# Refining a minibinder against a Rhodococcus DUF3263 protein

The target is a DUF3263 domain-containing protein from Rhodococcus, and the sequence used here may cover just one domain of it.

Target sequence: MTEKLGDALIDFALRWAPFGGPNDDDLLVEFGMTSRTYYNRLARALRVRPPAEVGEDIHRALLALCYRPHTTSYESEPSHMT

Starting binder, 65 residues: MNPSEKISERRMRELQRRMRELYRGPGGISLEKWRELSRLYFRLREATGEDAERLYREFRAIAEA

The site on the target includes Asp11, Leu14, Arg15, Trp16 and Ala17 in one helical stretch, Pro18 and Phe19 in the following loop, and Val54, Asp57, Ile58 and Ala61 in another helical stretch. The binder starts out facing it with the first two of its three helices.

All structures and binding changes described here are computational predictions, not experimental observations. Each round edits the template, meaning the best design so far. Residues belong to the binder unless identified as the target's.

## Helices 1 and 2 across the site

Round 1 applies Q16F + R43K + E46I. Gln16, in helix 1, hydrogen-bonds to the backbone of target Pro18 and rests against target Phe19. In helix 2, Arg43 lies against target Asp57 and forms a salt bridge with it, while Glu46 has no lasting contact.

Predicted affinity decreases sharply, and the variant cannot be placed reliably on the target. Phenylalanine cannot supply glutamine's hydrogen bond, which may matter, but the three edits cannot be judged separately. The starting design remains the template.

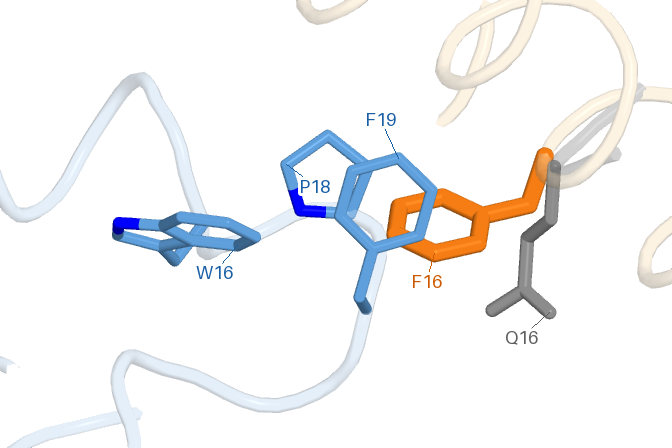
Q16F overlaid on the earlier pose, with the old side chain gray, the new one orange, and target Trp16, Pro18 and Phe19 blue. Dashes in these pictures mark polar contacts in a single prediction; the discussion ignores those that don't recur across predictions.

Round 2 tries S38L + D51E. Ser38, in helix 2, only grazes target Leu14 and Pro18, and Asp51, in helix 3, has no consistent partner on the target.

The pair is predicted to boost binding and enters the template. Leu38 nestles against target Leu14, Pro18 and Ile58, while Glu51 stays out of the interface. Nearby, Trp34 shifts its packing from target Leu14 to target Pro18, which Phe42 stops touching. Leucine plausibly fills a hydrophobic gap that the small, polar serine leaves open, although neither edit is tested alone.

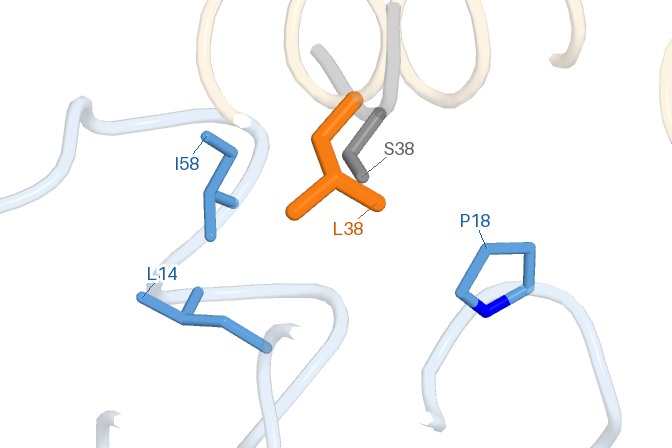
S38L with target Leu14, Pro18 and Ile58.

Round 3 replaces two aromatic residues with Y23A + W34M. Tyr23, in helix 1, leans on target Arg15 and Trp16. Trp34, in helix 2, hydrogen-bonds to the backbone of target Leu14 and touches target Arg15, Pro18 and Phe19.

The edits are predicted to diminish binding greatly and are dropped. No dependable binding geometry emerges. The likely cost is the loss of two broad rings together with the indole NH that donates the hydrogen bond.

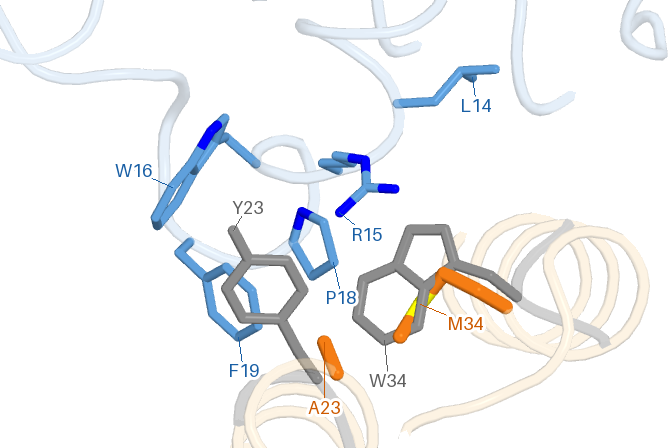
Y23A + W34M overlaid on the earlier pose, with target Leu14, Arg15, Trp16, Pro18 and Phe19.

Round 4 makes the single edit Q16M, where glutamine still hydrogen-bonds to the backbone of target Pro18 and touches target Phe19.

Predicted affinity decreases steeply, and the binder's placement becomes uncertain. Methionine is similar in length to glutamine but lacks its hydrogen-bond donor, which suggests that a nonpolar chain is not enough beside this target loop. Gln16 stays.

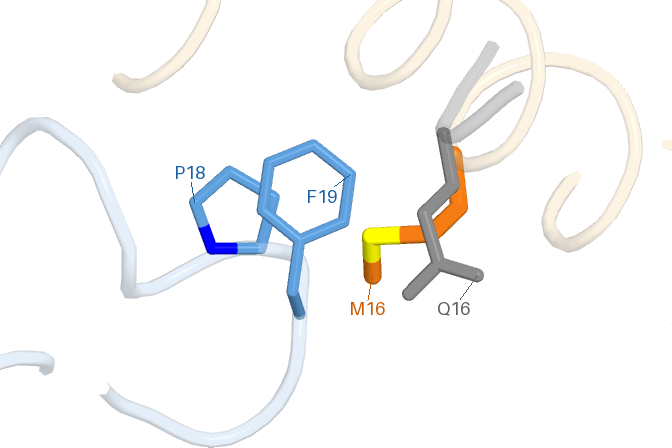
Q16M beside target Pro18 and Phe19.

## Helix 2 and its neighbours

Round 5 tests R35Y. In this template, Arg35 of helix 2 only brushes target Leu14, Glu53, Val54 and Ile58.

Tyrosine is predicted to diminish binding severely and is not kept. With no trustworthy arrangement of the complex, contacts cannot explain the loss, though a rigid ring may fit poorly where flexible arginine can bend away.

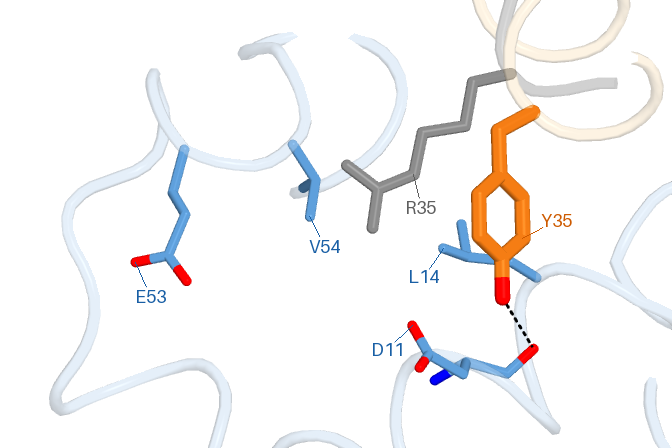
R35Y with target Asp11, Leu14, Glu53 and Val54.

Round 6 combines R35Y + L38I, changing both the loosely engaged Arg35 and Leu38, which sits against target Leu14, Pro18 and Ile58.

Predicted affinity again decreases greatly, with no reliable pose, so the template holds. Isoleucine branches closer to the backbone and could pack differently, but R35Y alone is so costly that this round says little about position 38.

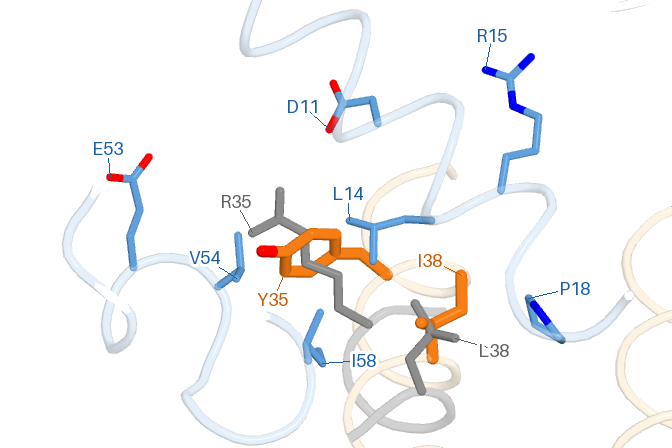
R35Y + L38I with target residues including Leu14, Pro18, Val54 and Ile58.

Round 7 introduces Q16R + L31R + R45Q. Gln16 has its hydrogen bond to target Pro18 and its contact with target Phe19. Leu31 and Arg45, both in helix 2, make no persistent contact with the target.

Predicted affinity increases, and all three edits are carried forward. Arg31 forms a salt bridge with target Asp11. Arg16 keeps the contact with target Phe19 without the hydrogen bond, Gln45 remains unengaged, and Trp34 loses its contact with target Pro18. The new charge pair is a plausible source of the gain, but this round does not isolate it. Evidently the design can also do without the hydrogen bond at position 16.

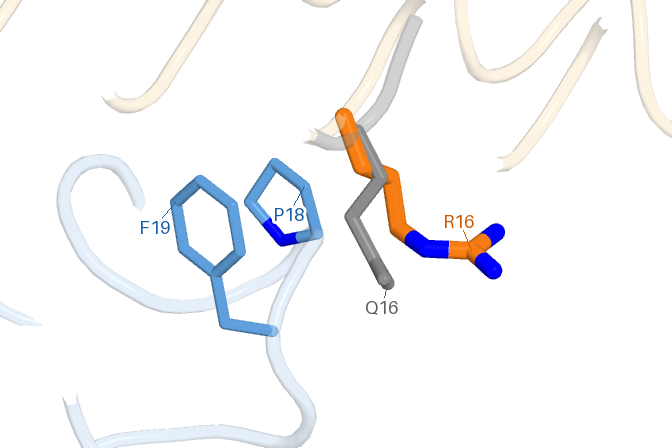
Q16R beside target Pro18 and Phe19.

Round 8 moves along helix 2 with Y41D + R43K. Tyr41 rests on target Pro18, and Arg43 lies against target Asp57.

The combination is predicted to diminish binding substantially, leaves the pose unresolved and is discarded. Aromatic rings pack well on proline, so a short, charged aspartate is probably a poor substitute. Lysine keeps the charge at position 43, but it also features in round 1 and may share the blame.

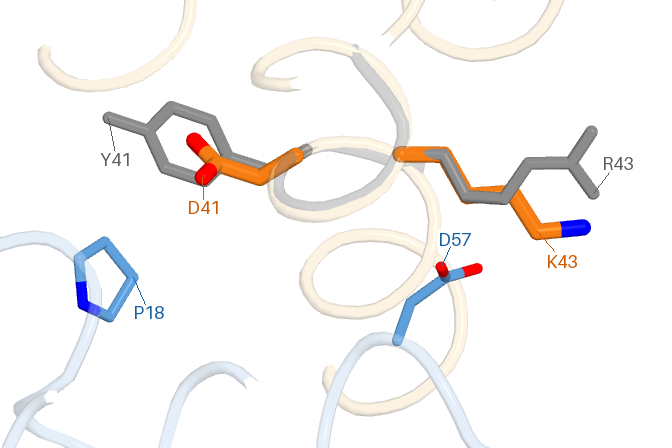
Y41D + R43K overlaid on the earlier pose, with target Pro18 and Asp57.

Round 9 tests R35L. In the current template, Arg35 forms a salt bridge with target Asp11 and touches target Leu14.

This edit is predicted to boost binding and joins the template. Leu35 gives up the salt bridge and packs against target Leu14 and Ile58. A compact aliphatic side chain seems to suit this hydrophobic patch better than arginine or the bulkier tyrosine. Since Arg31 already pairs with target Asp11, a second positive charge there may add little.

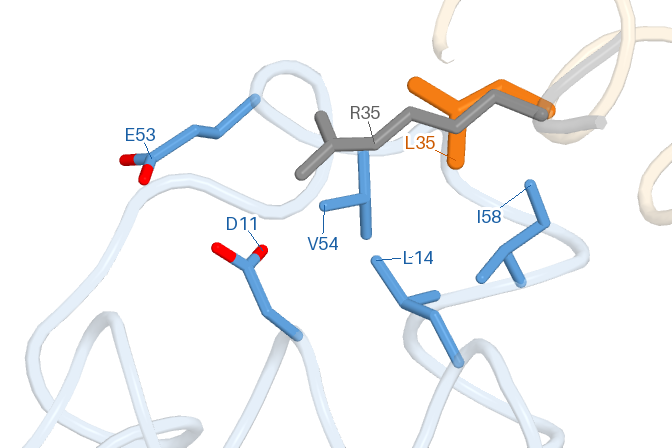
R35L with target Asp11, Leu14, Glu53, Val54 and Ile58.

Round 10 makes the edit R31S, replacing the arginine that pairs with target Asp11.

Predicted affinity decreases, so Arg31 stays. Short, neutral serine finds no stable contact with the target. Because nothing else is edited, this result supports the idea that the salt bridge contributes to the gain in round 7.

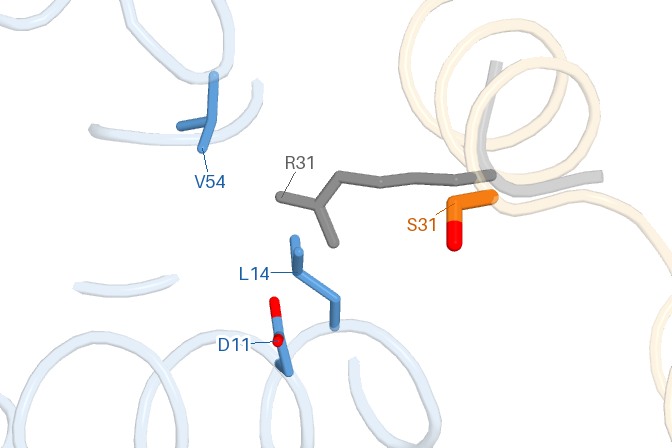
R31S with target Asp11, Leu14 and Val54.

Round 11 applies R39M + F42W + R43H, all in helix 2. Arg39 lies across target Asp57 and Ile58, Phe42 meets target Ala17, Ile58 and Ala61, and Arg43 touches target Asp57.

Predicted affinity decreases markedly, and the set is rejected. Met39 only skims target Ile58, and His43 hardly reaches target Asp57, while Trp42 keeps phenylalanine's partners. Trp34 and Leu35 gain some packing, but Leu38 loses target Leu14. Removing two long, positive side chains near an aspartate may be costly, and the larger ring may shift the helix.

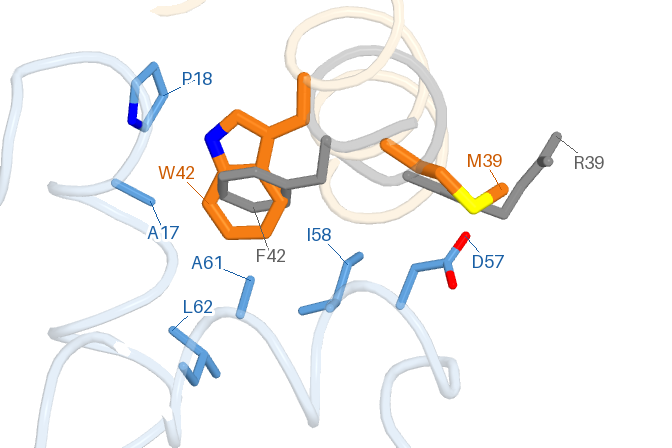
R39M + F42W with target Ala17, Pro18, Asp57, Ile58, Ala61 and Leu62.

## The target's loop and the binder's periphery

Round 12 tries R16L + Y23L + L35R. Arg16 touches target Pro18 and Phe19, Tyr23 touches target Arg15, and Leu35 sits against target Leu14 and Ile58.

Together they are predicted to diminish binding strongly, and none is kept. Both new leucines retain their predecessors' partners, and Leu23 and Trp34 also reach target Phe19. Arg35 trades hydrophobic packing for a salt bridge with target Asp11. Reversing round 9 probably explains part of the loss, while the contacts reveal no clear cost in helix 1.

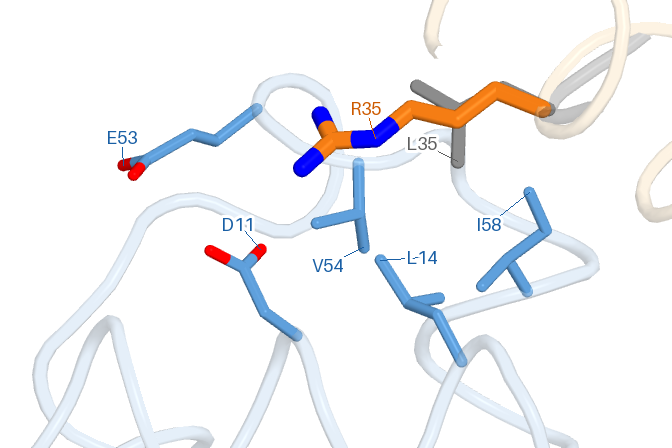
L35R with target Asp11, Leu14, Glu53, Val54 and Ile58.

Round 13 tests R57Q in helix 3, where the binder's Arg57 has no regular contact with the target.

Predicted affinity is essentially unchanged, and the template keeps arginine. Gln57 does not engage the target either, so the charge at this position appears to matter little to the interface.

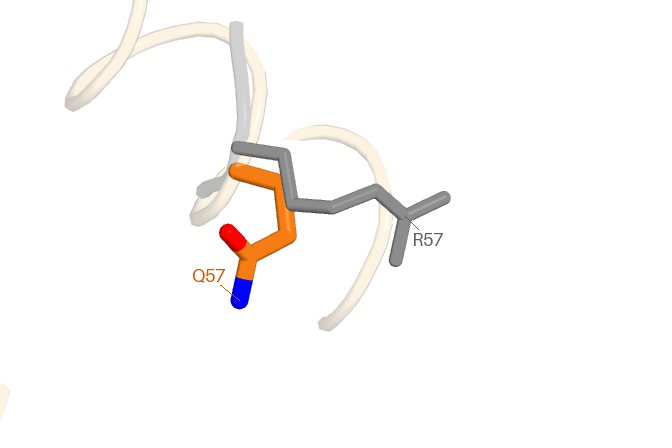
R57Q, with no target residue close enough to be drawn.

Round 14 combines R16N + R31P + W34R. Arg16 lies along target Pro18 and Phe19, and Arg31 pairs with target Asp11. Trp34 hydrogen-bonds to the backbone of target Leu14 and rests on target Arg15.

A large decrease in affinity is predicted, with no well-defined complex, and the edits are set aside. Each could contribute: asparagine has less reach, proline removes the charge and can distort a helix, and Arg34 would put a positive charge near target Arg15.

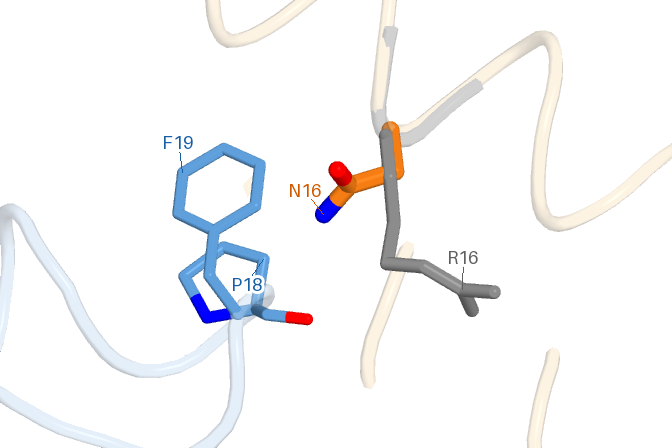
R16N overlaid on the earlier pose, with target Pro18 and Phe19.

Round 15 makes the edit G25A in the loop between helices 1 and 2, where glycine has no sustained contact with the target.

Predicted binding stays about the same, and Gly25 is retained. Alanine also remains off the interface, and the loop seems to tolerate the added methyl group.

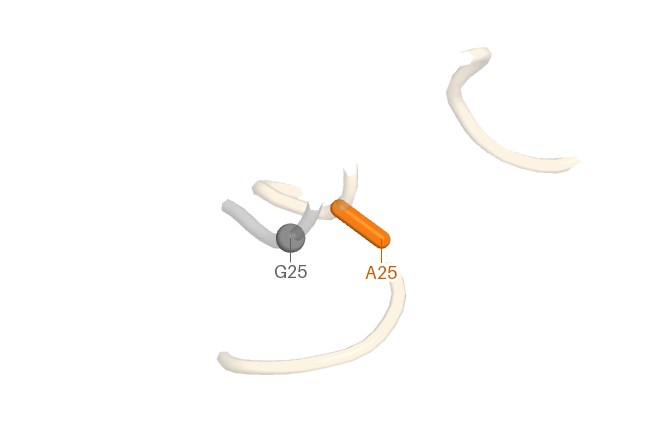
G25A, with no target residue near enough to appear.

Round 16 applies R16E + R31N, changing the arginine beside target Pro18 and Phe19 and the one paired with target Asp11.

The pair is predicted to diminish binding greatly and is dropped. Glu16 makes only glancing contact with the target loop, and Asn31 hydrogen-bonds to target Arg15 in place of the salt bridge. That new bond apparently cannot offset the lost charge pair and the looser packing, which includes Leu35 parting from target Ile58.

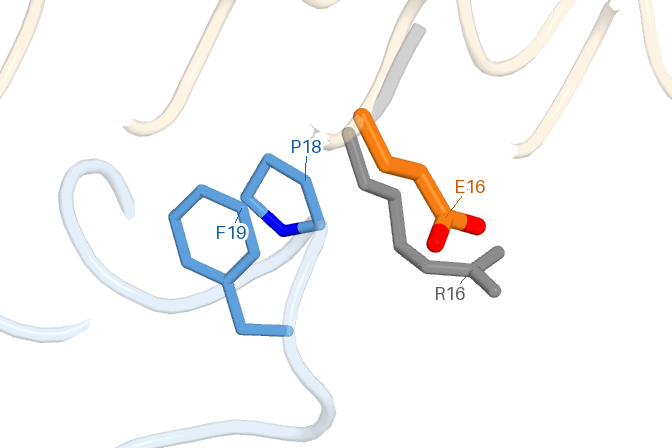
R16E beside target Pro18 and Phe19.

## The hydrophobic centre and its rim

Round 17 tries M19V + F42K. Met19, in helix 1, touches target Pro18, and Phe42 covers target Ala17, Ile58 and Ala61.

Predicted affinity decreases sharply and no convincing pose is found, so the template stands. Lysine would bring a charge onto a nonpolar patch, and valine may be too short to reach the proline. Either or both could be responsible.

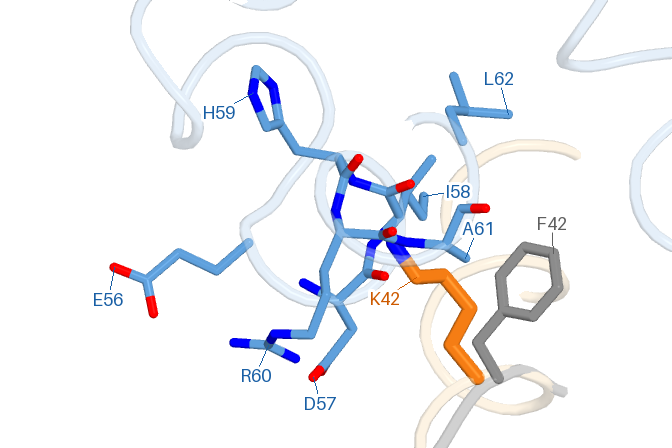
F42K overlaid on the earlier pose, with target residues Glu56 through Leu62.

Round 18 tests L35F, at the leucine that lies against target Leu14 and Ile58.

Phenylalanine is predicted to diminish binding by a wide margin, and Leu35 stays. The ring still touches target Leu14 but meets target Val54 instead of target Ile58. Taken with the tyrosine result, this suggests that shape matters here as well as hydrophobicity, and that an aromatic ring cannot settle where leucine does.

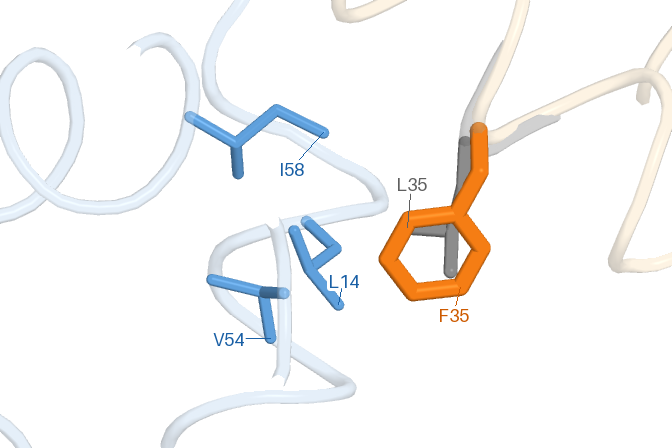
L35F with target Leu14, Val54 and Ile58.

Round 19 makes the edit R31G, at the salt-bridge partner of target Asp11.

Predicted affinity decreases, and the edit is not kept. Gly31 has no enduring contact with the target. Glycine can also loosen a helix, but serine gives a similar outcome, so the missing salt bridge is the simpler explanation for both.

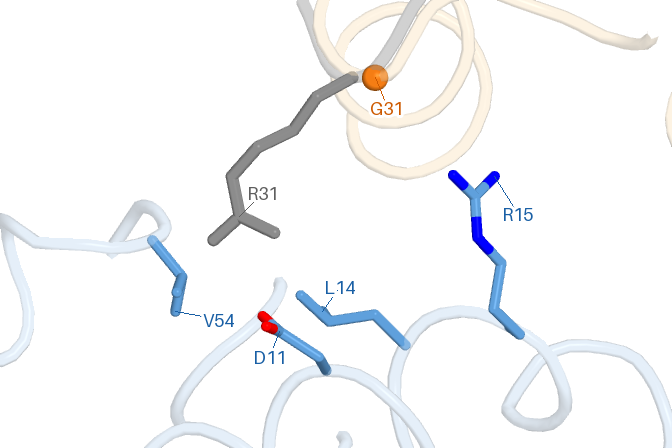
R31G with target Asp11, Leu14, Arg15 and Val54.

## The whole interface

The best design is the template made in round 9, which carries Q16R + L31R + R35L + S38L + R45Q + D51E. Its predicted affinity is much higher than that of the starting design, and its interface is modelled with confidence.

Final sequence: MNPSEKISERRMRELRRRMRELYRGPGGISREKWLELLRLYFRLQEATGEEAERLYREFRAIAEA

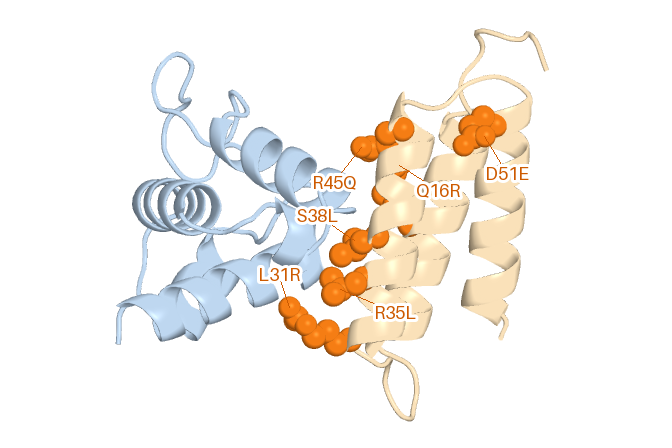
The final complex, with the target pale blue, the binder pale orange and the side chains that differ from the start as orange spheres.

The predictions favor a binder whose helix 2 lays well-fitted hydrophobic side chains across the site. Leucines at positions 35 and 38 meet target Leu14 and Ile58, and Phe42 covers target Ala17, Ile58 and Ala61. At the rim, they favor a long, positive side chain, arginine, at position 31 to pair with target Asp11. Single edits give the clearest support for Leu35 and Arg31.

Evidence for the other positions comes mostly from contacts and grouped edits. Arg16, Met19, Arg20 and Tyr41 surround target Pro18 and Phe19, and position 16 appears to suit a long side chain with a hydrogen-bond-donating tip, as in glutamine or arginine. The aromatic Tyr23 and Trp34 lie against target Arg15, with Trp34 also bonding to the backbone of target Leu14. Arg39 and Arg43 flank target Asp57.

The predictions argue against aromatic rings at position 35, small neutral residues at 31 and methionine at 16. More tentatively, they discourage charges at 41 and 42, and replacing the rings at 23 and 34 or the arginines at 39 and 43. Edits away from the interface, at binder positions 25 and 57, leave predicted binding about where it is.